Changing a minibinder against ribosomal protein uL24, one residue at a time

The surface this binder covers is an exposed strand edge, with its neighbouring loops, on the large ribosomal subunit protein uL24 of Methylorubrum extorquens. The binder, 79 residues long, lays its second strand along that edge, with its first helix alongside. All structures and outcomes here are computed predictions, and none is an experimental measurement.

Target sequence: MAAKIKKGDTVVVLTGRDAGRSGEVIQVMPKEDKAFVRGVNLVKKHQRQTQNQEGGIISKEAAIQLSNIAVADANGKPTRVGFRILDDGRKVRFAKTTGDQIDG

Starting binder: DLYLNYSFRVRMGGNEYYLLLRAPRRLSREQRRQRVVNRFRRLYRQVQEDEEGAEGELESPPPNAPPALIAAIRAIIAQ

Structure prediction before any mutation:
């Protein structure tokens, strides 16, 4: 299966309470079909108090299913990804909505 | 303009692939066809490996490709 979403991509959330929100992919977990997206799918986590920091509840990104996000095109809209295979065998991604190349 | 360029659009495994191939203009028509066919076969097999052997379909063939070339490309996909 060719990779459509990579670390560093800007993505748009398609479904759920964060639908329409955009963020940068922090990490992809391809075997689990999930990713972490900055500012998306925030959950509360109890942080233990330390000498240098006050404890309490913090917000942290939880993993989100790859099927629930899409790459953002140059206009910030969700796009499907296509592939171009160059004559030398290199594969690059492009946004189907605009035709713009995503890689590079 | 030393090359003729072709963009073959293939759908496989729910993905859309554009295989970008070229052949030197200095070659004869038959030589260009054979070169493009050989390179297409190589690139198409790479896509098949990525898609775990899924069946491909040639979409809208490029308008600049001769009919004999398109027929050869379709034969590779049909294998």
């Amino acid at each position: 299966m060719a990779a459509k979403i990579k670390k560093g991509d800007t993505v748009v959330v398609l479904t759920g309470r964060d639908a329409g929100r955009s963020g940068e992919v922090i990490q992809v977990m391809p075997k689990e079909d999930k990713a972490f997206v900055r500012g998306v799918n925030l959950v509360k986590k109890h942080q233990r108090q330390t000498q240098n920091q006050e404890g309490g509840i913090i917000s942290k990104e939880a993993a989100i299913q790859l099927s629930n996000i899409a790459v953002a095109d140059a206009n910030g809209k969700p796009t499907r990804v296509g592939f171009r295979i160059l004559d030398d065998g290199r594969k690059v991604r492009f946004a189907k909505t605009t035709g713009d190349q995503i890689d590079g | 303009d030393l090359y003729l360029n072709y963009s073959f659009r293939v759908r496989m495994g729910g993905n859309e692939y554009y295989l970008l191939l070229r052949a030197p203009r200095r070659l004869s028509r038959e030589q260009r066809r054979q070169r493009v066919v050989n390179r297409f076969r190589r690139l198409y097999r790479q896509v098949q490996e990525d898609e775990e052997g899924a069946e491909g379909e040639l979409e809208s063939p490029p308008p600049n490709a001769p009919p004999a070339l398109i027929a050869a490309i379709r034969a590779i996909i049909a294998q």

At the outset, binder residues Glu16, Tyr18 and Leu20 make backbone hydrogen bonds with target Phe83, Ile85 and Asp87. This design serves as the first running best.

If you change Tyr18 to Gln in the binder's second strand, predicted binding goes up. Both residues pair with the backbone of target Phe83 and Ile85 and rest against Arg84 and Phe94, but glutamine also hydrogen-bonds to Arg84. An amide suits an arginine neighbour, which plausibly explains the gain. Gln18 is carried forward.

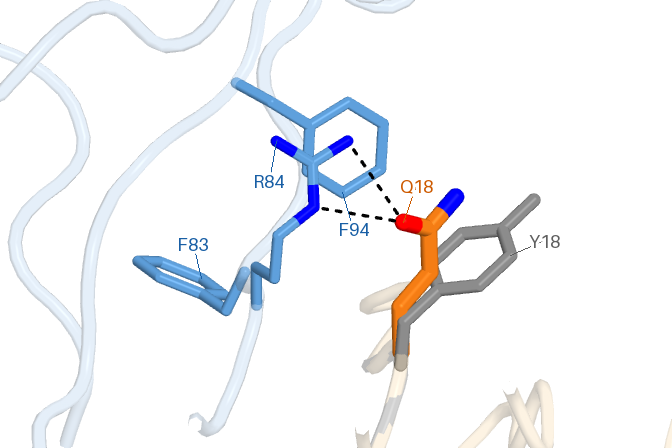
Binder Tyr18 to Gln, with the old side chain in gray, the new one in orange, and target Phe83, Arg84 and Phe94 in blue. Each close-up shows one of several predicted models, with close polar atoms joined by dashes; the text follows the consensus of the predictions, so the two can differ.

The Asp50 to Glu mutant, in the first helix, looks like a wash in the prediction. The longer acid keeps the salt bridge to target Lys91, while a backbone hydrogen bond to target Met1 is lost and binder Arg39 settles against target Asp87. Either acid seems adequate, and Asp50 stays.

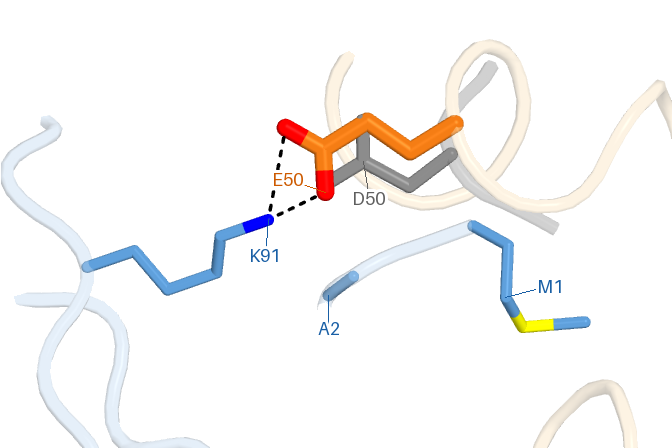
Asp50 to Glu, with target Met1, Ala2 and Lys91.

The model suggests that changing Asn15 to Thr, early in the second strand, leaves affinity higher than before. Threonine preserves the hydrogen bond to target Lys4 and the contact with Phe83, and now also lies against Lys4. Its hydroxyl and methyl groups may suit a lysine's polar tip and hydrocarbon stem. Thr15 joins the running best.

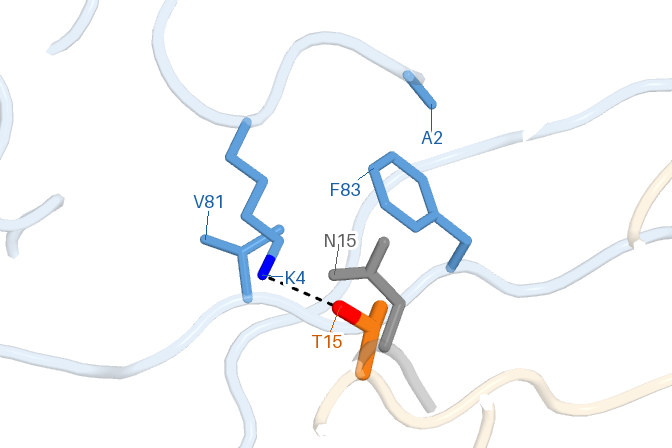
Asn15 to Thr, with target Ala2, Lys4, Val81 and Phe83.

According to the model, changing Tyr17 to Val likely diminishes binding greatly. From the second strand, tyrosine touches both target Phe83 and Ile85, whereas valine reaches only Ile85. The smaller side chain probably leaves this hydrophobic patch poorly covered, and an added contact between binder Val47 and target Ile85 does not compensate. Tyr17 stays.

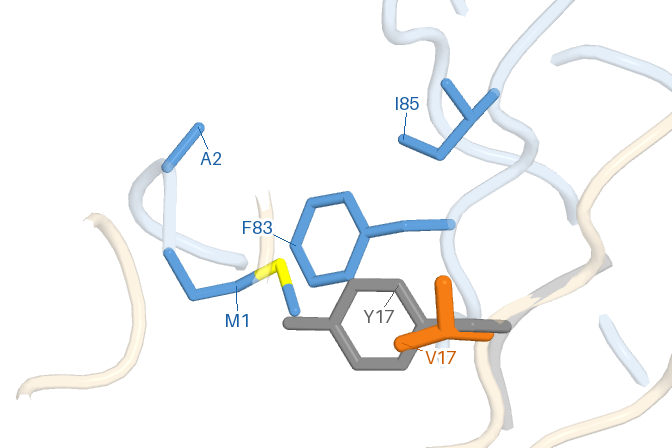
Tyr17 to Val, with target Met1, Ala2, Phe83 and Ile85.

Following the change of Gln18 to Trp, the modelled complex shows severely impaired binding. The backbone pairing and the contacts with target Arg84 and Phe94 survive, but the hydrogen bond to Arg84 goes, and binder Glu16 loses touch with Phe94. Tyrosine lacks that bond too, and the larger indole may add a crowding penalty. Gln18 is retained.

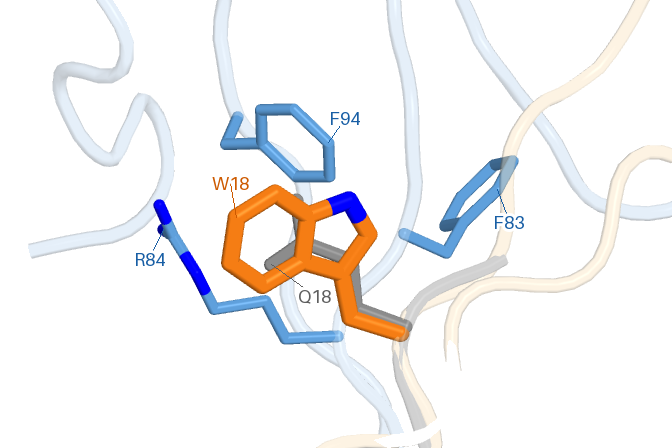
Gln18 to Trp, with target Phe83, Arg84 and Phe94.

If you change Leu21 to Val, further along the strand, predicted binding stays put. Either side chain only grazes target Asp87, so the interface seems to see little difference. Leu21 remains.

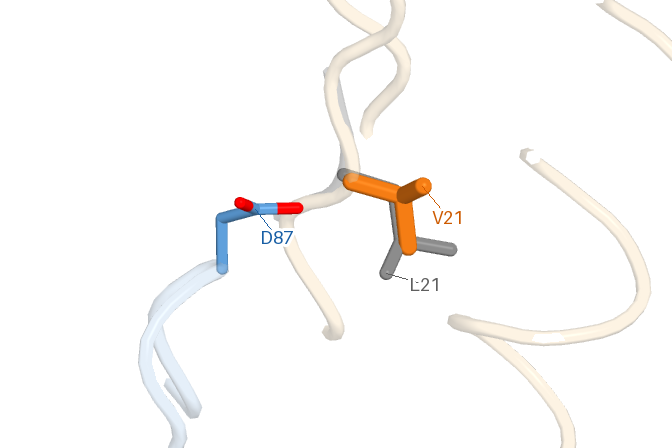
Leu21 to Val, with target Asp87.

The Glu16 to Ser mutant looks like a large step backward in the prediction. This strand position still pairs with the backbone of target Phe83, but its salt bridge to target Lys96 gives way to a hydrogen bond and close contact. Elsewhere, binder Gly14 gains a hydrogen bond to target Arg80, and binder Asp50 loses its bond to target Met1. A neutral hydroxyl is apparently a poor substitute for an acid beside this lysine. Glu16 stays.

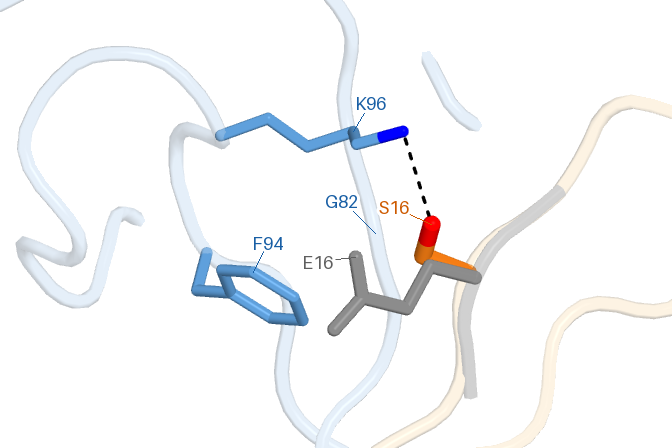
Glu16 to Ser, with target Gly82, Phe94 and Lys96.

The model suggests that changing Leu43 to Tyr raises affinity for the target. From the first helix, leucine touches only target Ile85. Tyrosine keeps that contact, extends to Asp87 and Gly89, and hydrogen-bonds to the backbone of both. Anchoring the target here apparently outweighs two lost contacts, binder Tyr17 with target Ile85 and binder Leu20 with target Leu86. Tyr43 is carried forward.

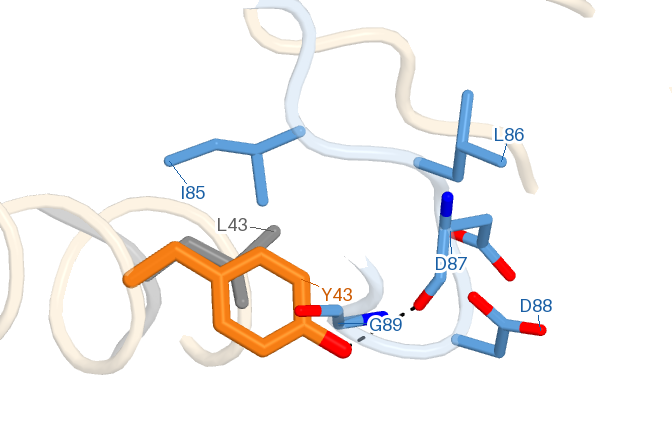
Leu43 to Tyr, with target Ile85, Leu86, Asp87, Asp88 and Gly89.

From what the model says, changing Leu21 to Ala likely diminishes binding. Alanine, like leucine, hardly meets target Asp87, but binder Leu20 loses its backbone hydrogen bond to that residue and binder Arg39 stops resting against it. New contacts from binder Leu20 and Val47 to target Leu86 and Ile85 do not make up the difference. Since valine is tolerated, some bulk here may help hold the neighbours in place. Leu21 is kept.

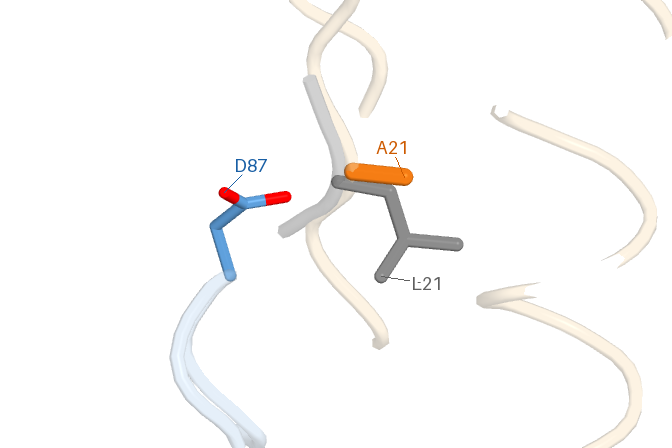
Leu21 to Ala, with target Asp87.

Following the change of Tyr43 to Phe, the complex shows much weaker predicted binding. Phenylalanine keeps the ring but lacks the hydroxyl that bonds to the backbone of target Asp87 and Gly89. The mutant cannot be placed reliably on the target, so its contacts are unknown, but the comparison points to that hydroxyl as important. Tyr43 stays.

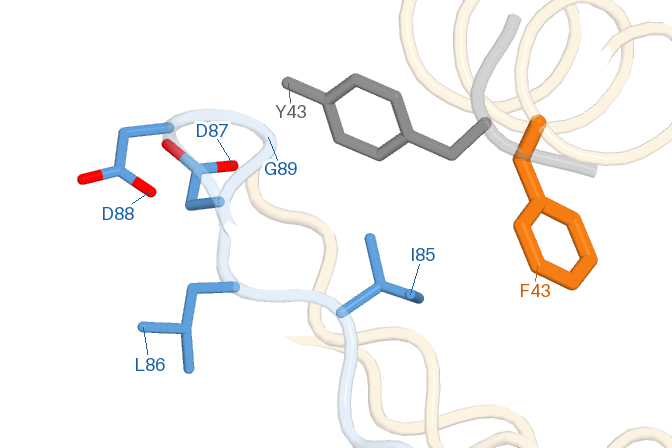
Tyr43 to Phe, with target Ile85, Leu86, Asp87, Asp88 and Gly89.

If you change Pro66 to Ser, computed binding holds about level. Neither residue makes lasting contact with the target from this binder loop, which probably explains the indifference. Pro66 remains.

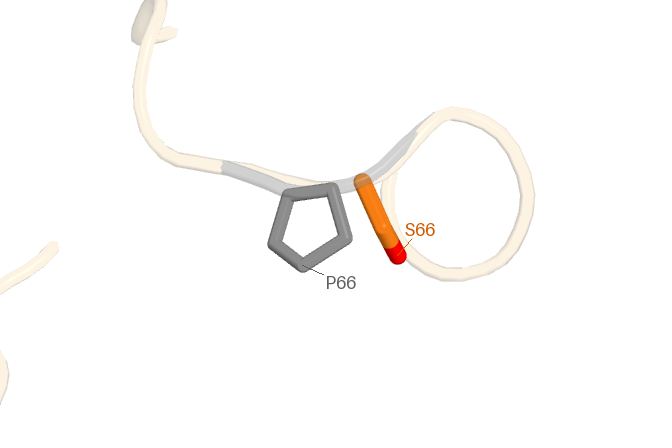
Pro66 to Ser, with no target residue near enough to be drawn.

The Arg39 to Lys mutant, in the first helix, looks about even with the running best in the prediction. Lysine gives up a hydrogen bond to the backbone of target Asp87 but still lies against that residue and forms the salt bridge. Either positive side chain appears to serve, and Arg39 stays.

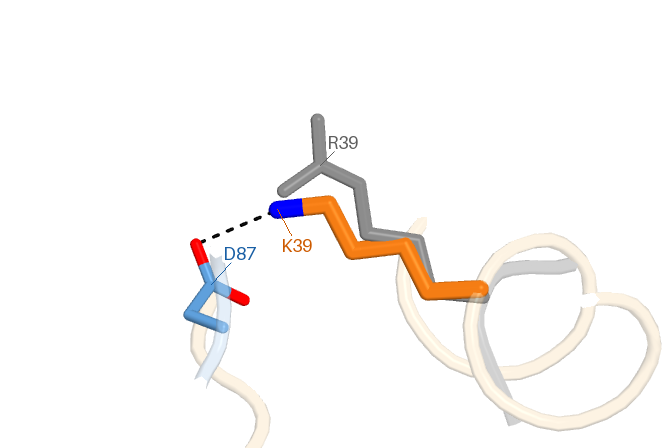
Arg39 to Lys, with target Asp87.

The model suggests that changing Arg22 to Lys, late in the second strand, leaves affinity about where it was. Lysine still touches target Asp87 and bonds to it through the binder backbone, although the salt bridge disappears. That bridge therefore seems dispensable. Arg22 is retained.

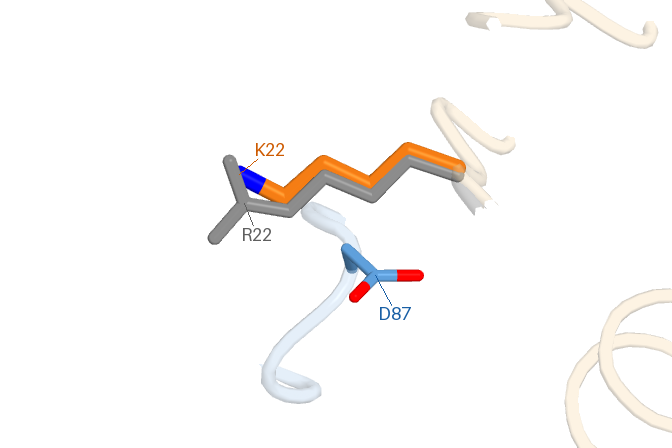
Arg22 to Lys, with target Asp87.

According to the model, changing Glu52 to Leu likely has little effect on binding. In this binder loop, glutamate only brushes target Met1 and leucine finds no stable partner, so there seems little to lose or gain. Glu52 stays.

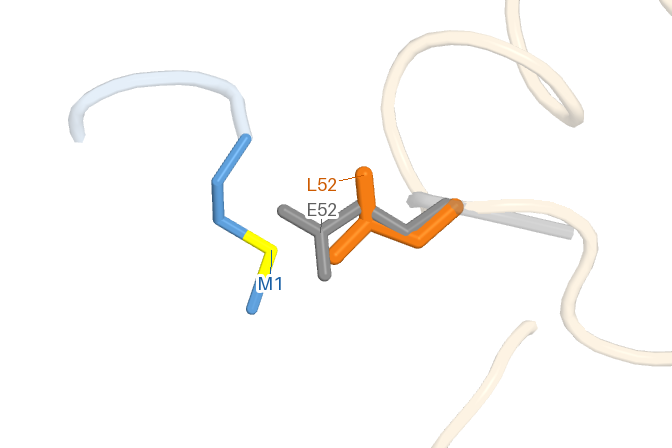
Glu52 to Leu, with target Met1.

Following the change of Tyr43 to Asn, the modelled complex shows greatly impaired binding. Asparagine maintains none of tyrosine's contacts with target Ile85, Asp87 and Gly89. The binder shifts on the target, its Arg22 losing the salt bridge to Asp87 and its Arg39 no longer lying against that residue. Although asparagine can form hydrogen bonds, it is probably too short to span the gap. Tyr43 is kept.

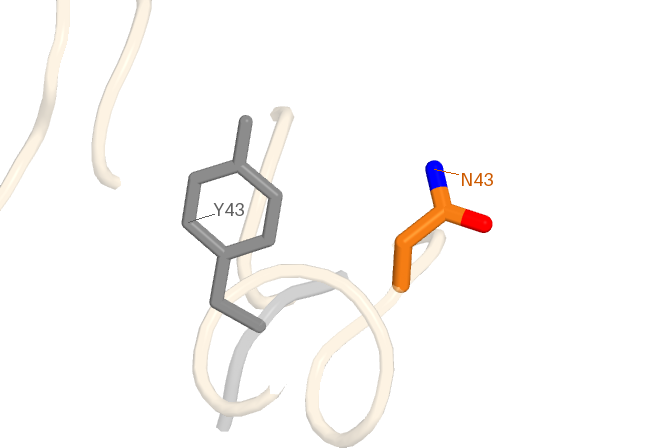
Tyr43 to Asn, with the old binder laid onto the new pose and no target residue near enough to be drawn.

If you change Arg11 to Tyr in the first strand, predicted binding hardly moves. Arginine puts a positive charge near target Lys96, and tyrosine removes it while making only a glancing contact. The repulsion is presumably minor. Arg11 remains.

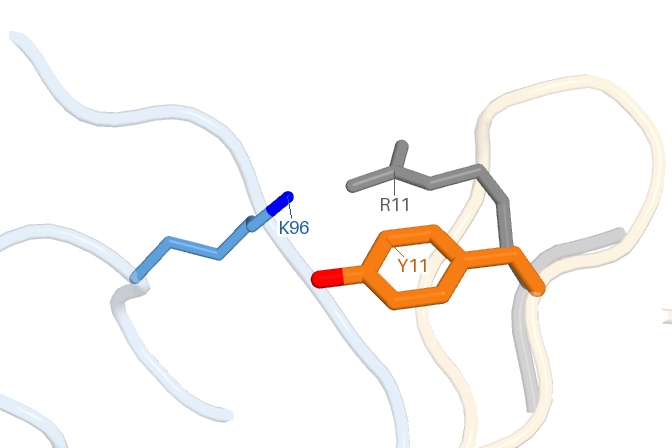
Arg11 to Tyr, with target Lys96.

The Arg22 to Asn mutant looks like a major setback in the prediction. Arginine holds target Asp87 through a backbone hydrogen bond, close contact and a salt bridge, whereas the mutant yields no trustworthy arrangement to inspect. Because lysine is tolerated without the bridge, length or overall positive charge may be what asparagine lacks. Arg22 stays.

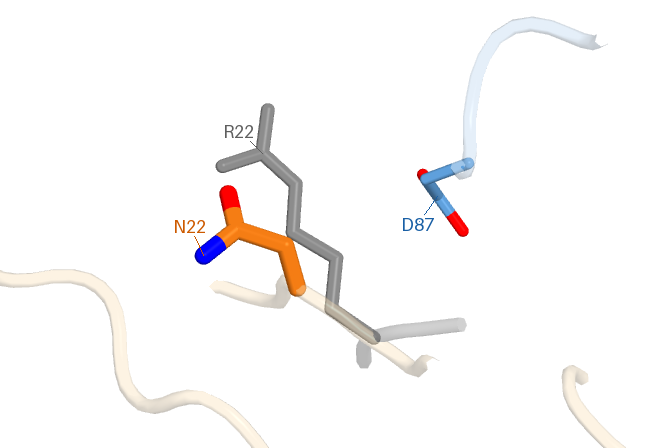
Arg22 to Asn, with the mutant laid onto the earlier design's pose beside target Asp87.

The model suggests that changing Leu21 to Phe leaves affinity essentially unchanged. The ring, like leucine, only skims target Asp87. Binder Tyr17 and Val47 gain contact with target Ile85, and binder Leu20 with target Leu86, while Asp87 loses its salt bridge to binder Arg22 and its close contact with binder Arg39. These shifts may cancel out. Leu21 is retained.

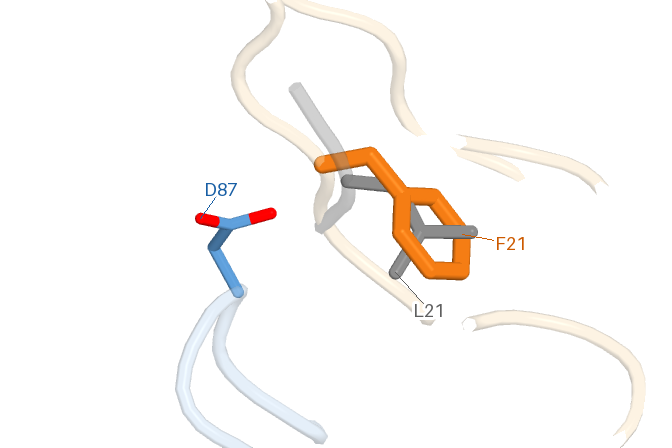
Leu21 to Phe, with target Asp87.

The best design overall combines Tyr18 to Gln, Asn15 to Thr and Leu43 to Tyr. It is predicted to bind far better than the starting binder, and its interface is modelled with confidence.

Final binder: DLYLNYSFRVRMGGTEYQLLLRAPRRLSREQRRQRVVNRFRRYYRQVQEDEEGAEGELESPPPNAPPALIAAIRAIIAQ

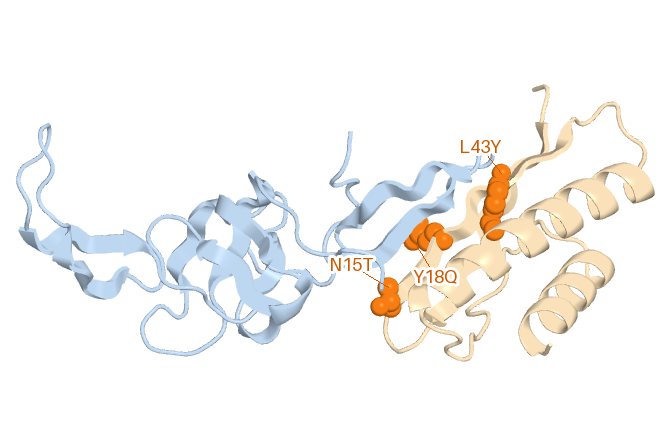
The whole final complex, with the target in pale blue, the binder in pale orange, and the side chains that differ from the start as orange spheres.

Against this target, the predictions favor a binder strand whose positions 16, 18 and 20 pair with the backbone of target Phe83, Ile85 and Asp87. Along that strand they favor threonine at 15 beside target Lys4, an acid at 16 for target Lys96, a large ring such as tyrosine at 17 over target Phe83, and glutamine at 18 to bond with target Arg84. From the helix, tyrosine at 43 supplies both the reach and the hydroxyl to engage the backbone of target Asp87 and Gly89. Long positive side chains at 22 and 39 suit target Asp87, and either acid at 50 suits target Lys91.

The predictions argue against serine at 16, valine at 17, tryptophan at 18, alanine at 21, asparagine at 22, and phenylalanine or asparagine at 43. Binder position 21 accepts hydrophobic side chains from valine to phenylalanine, and the changes tried at 11, 52 and 66 make little predicted difference.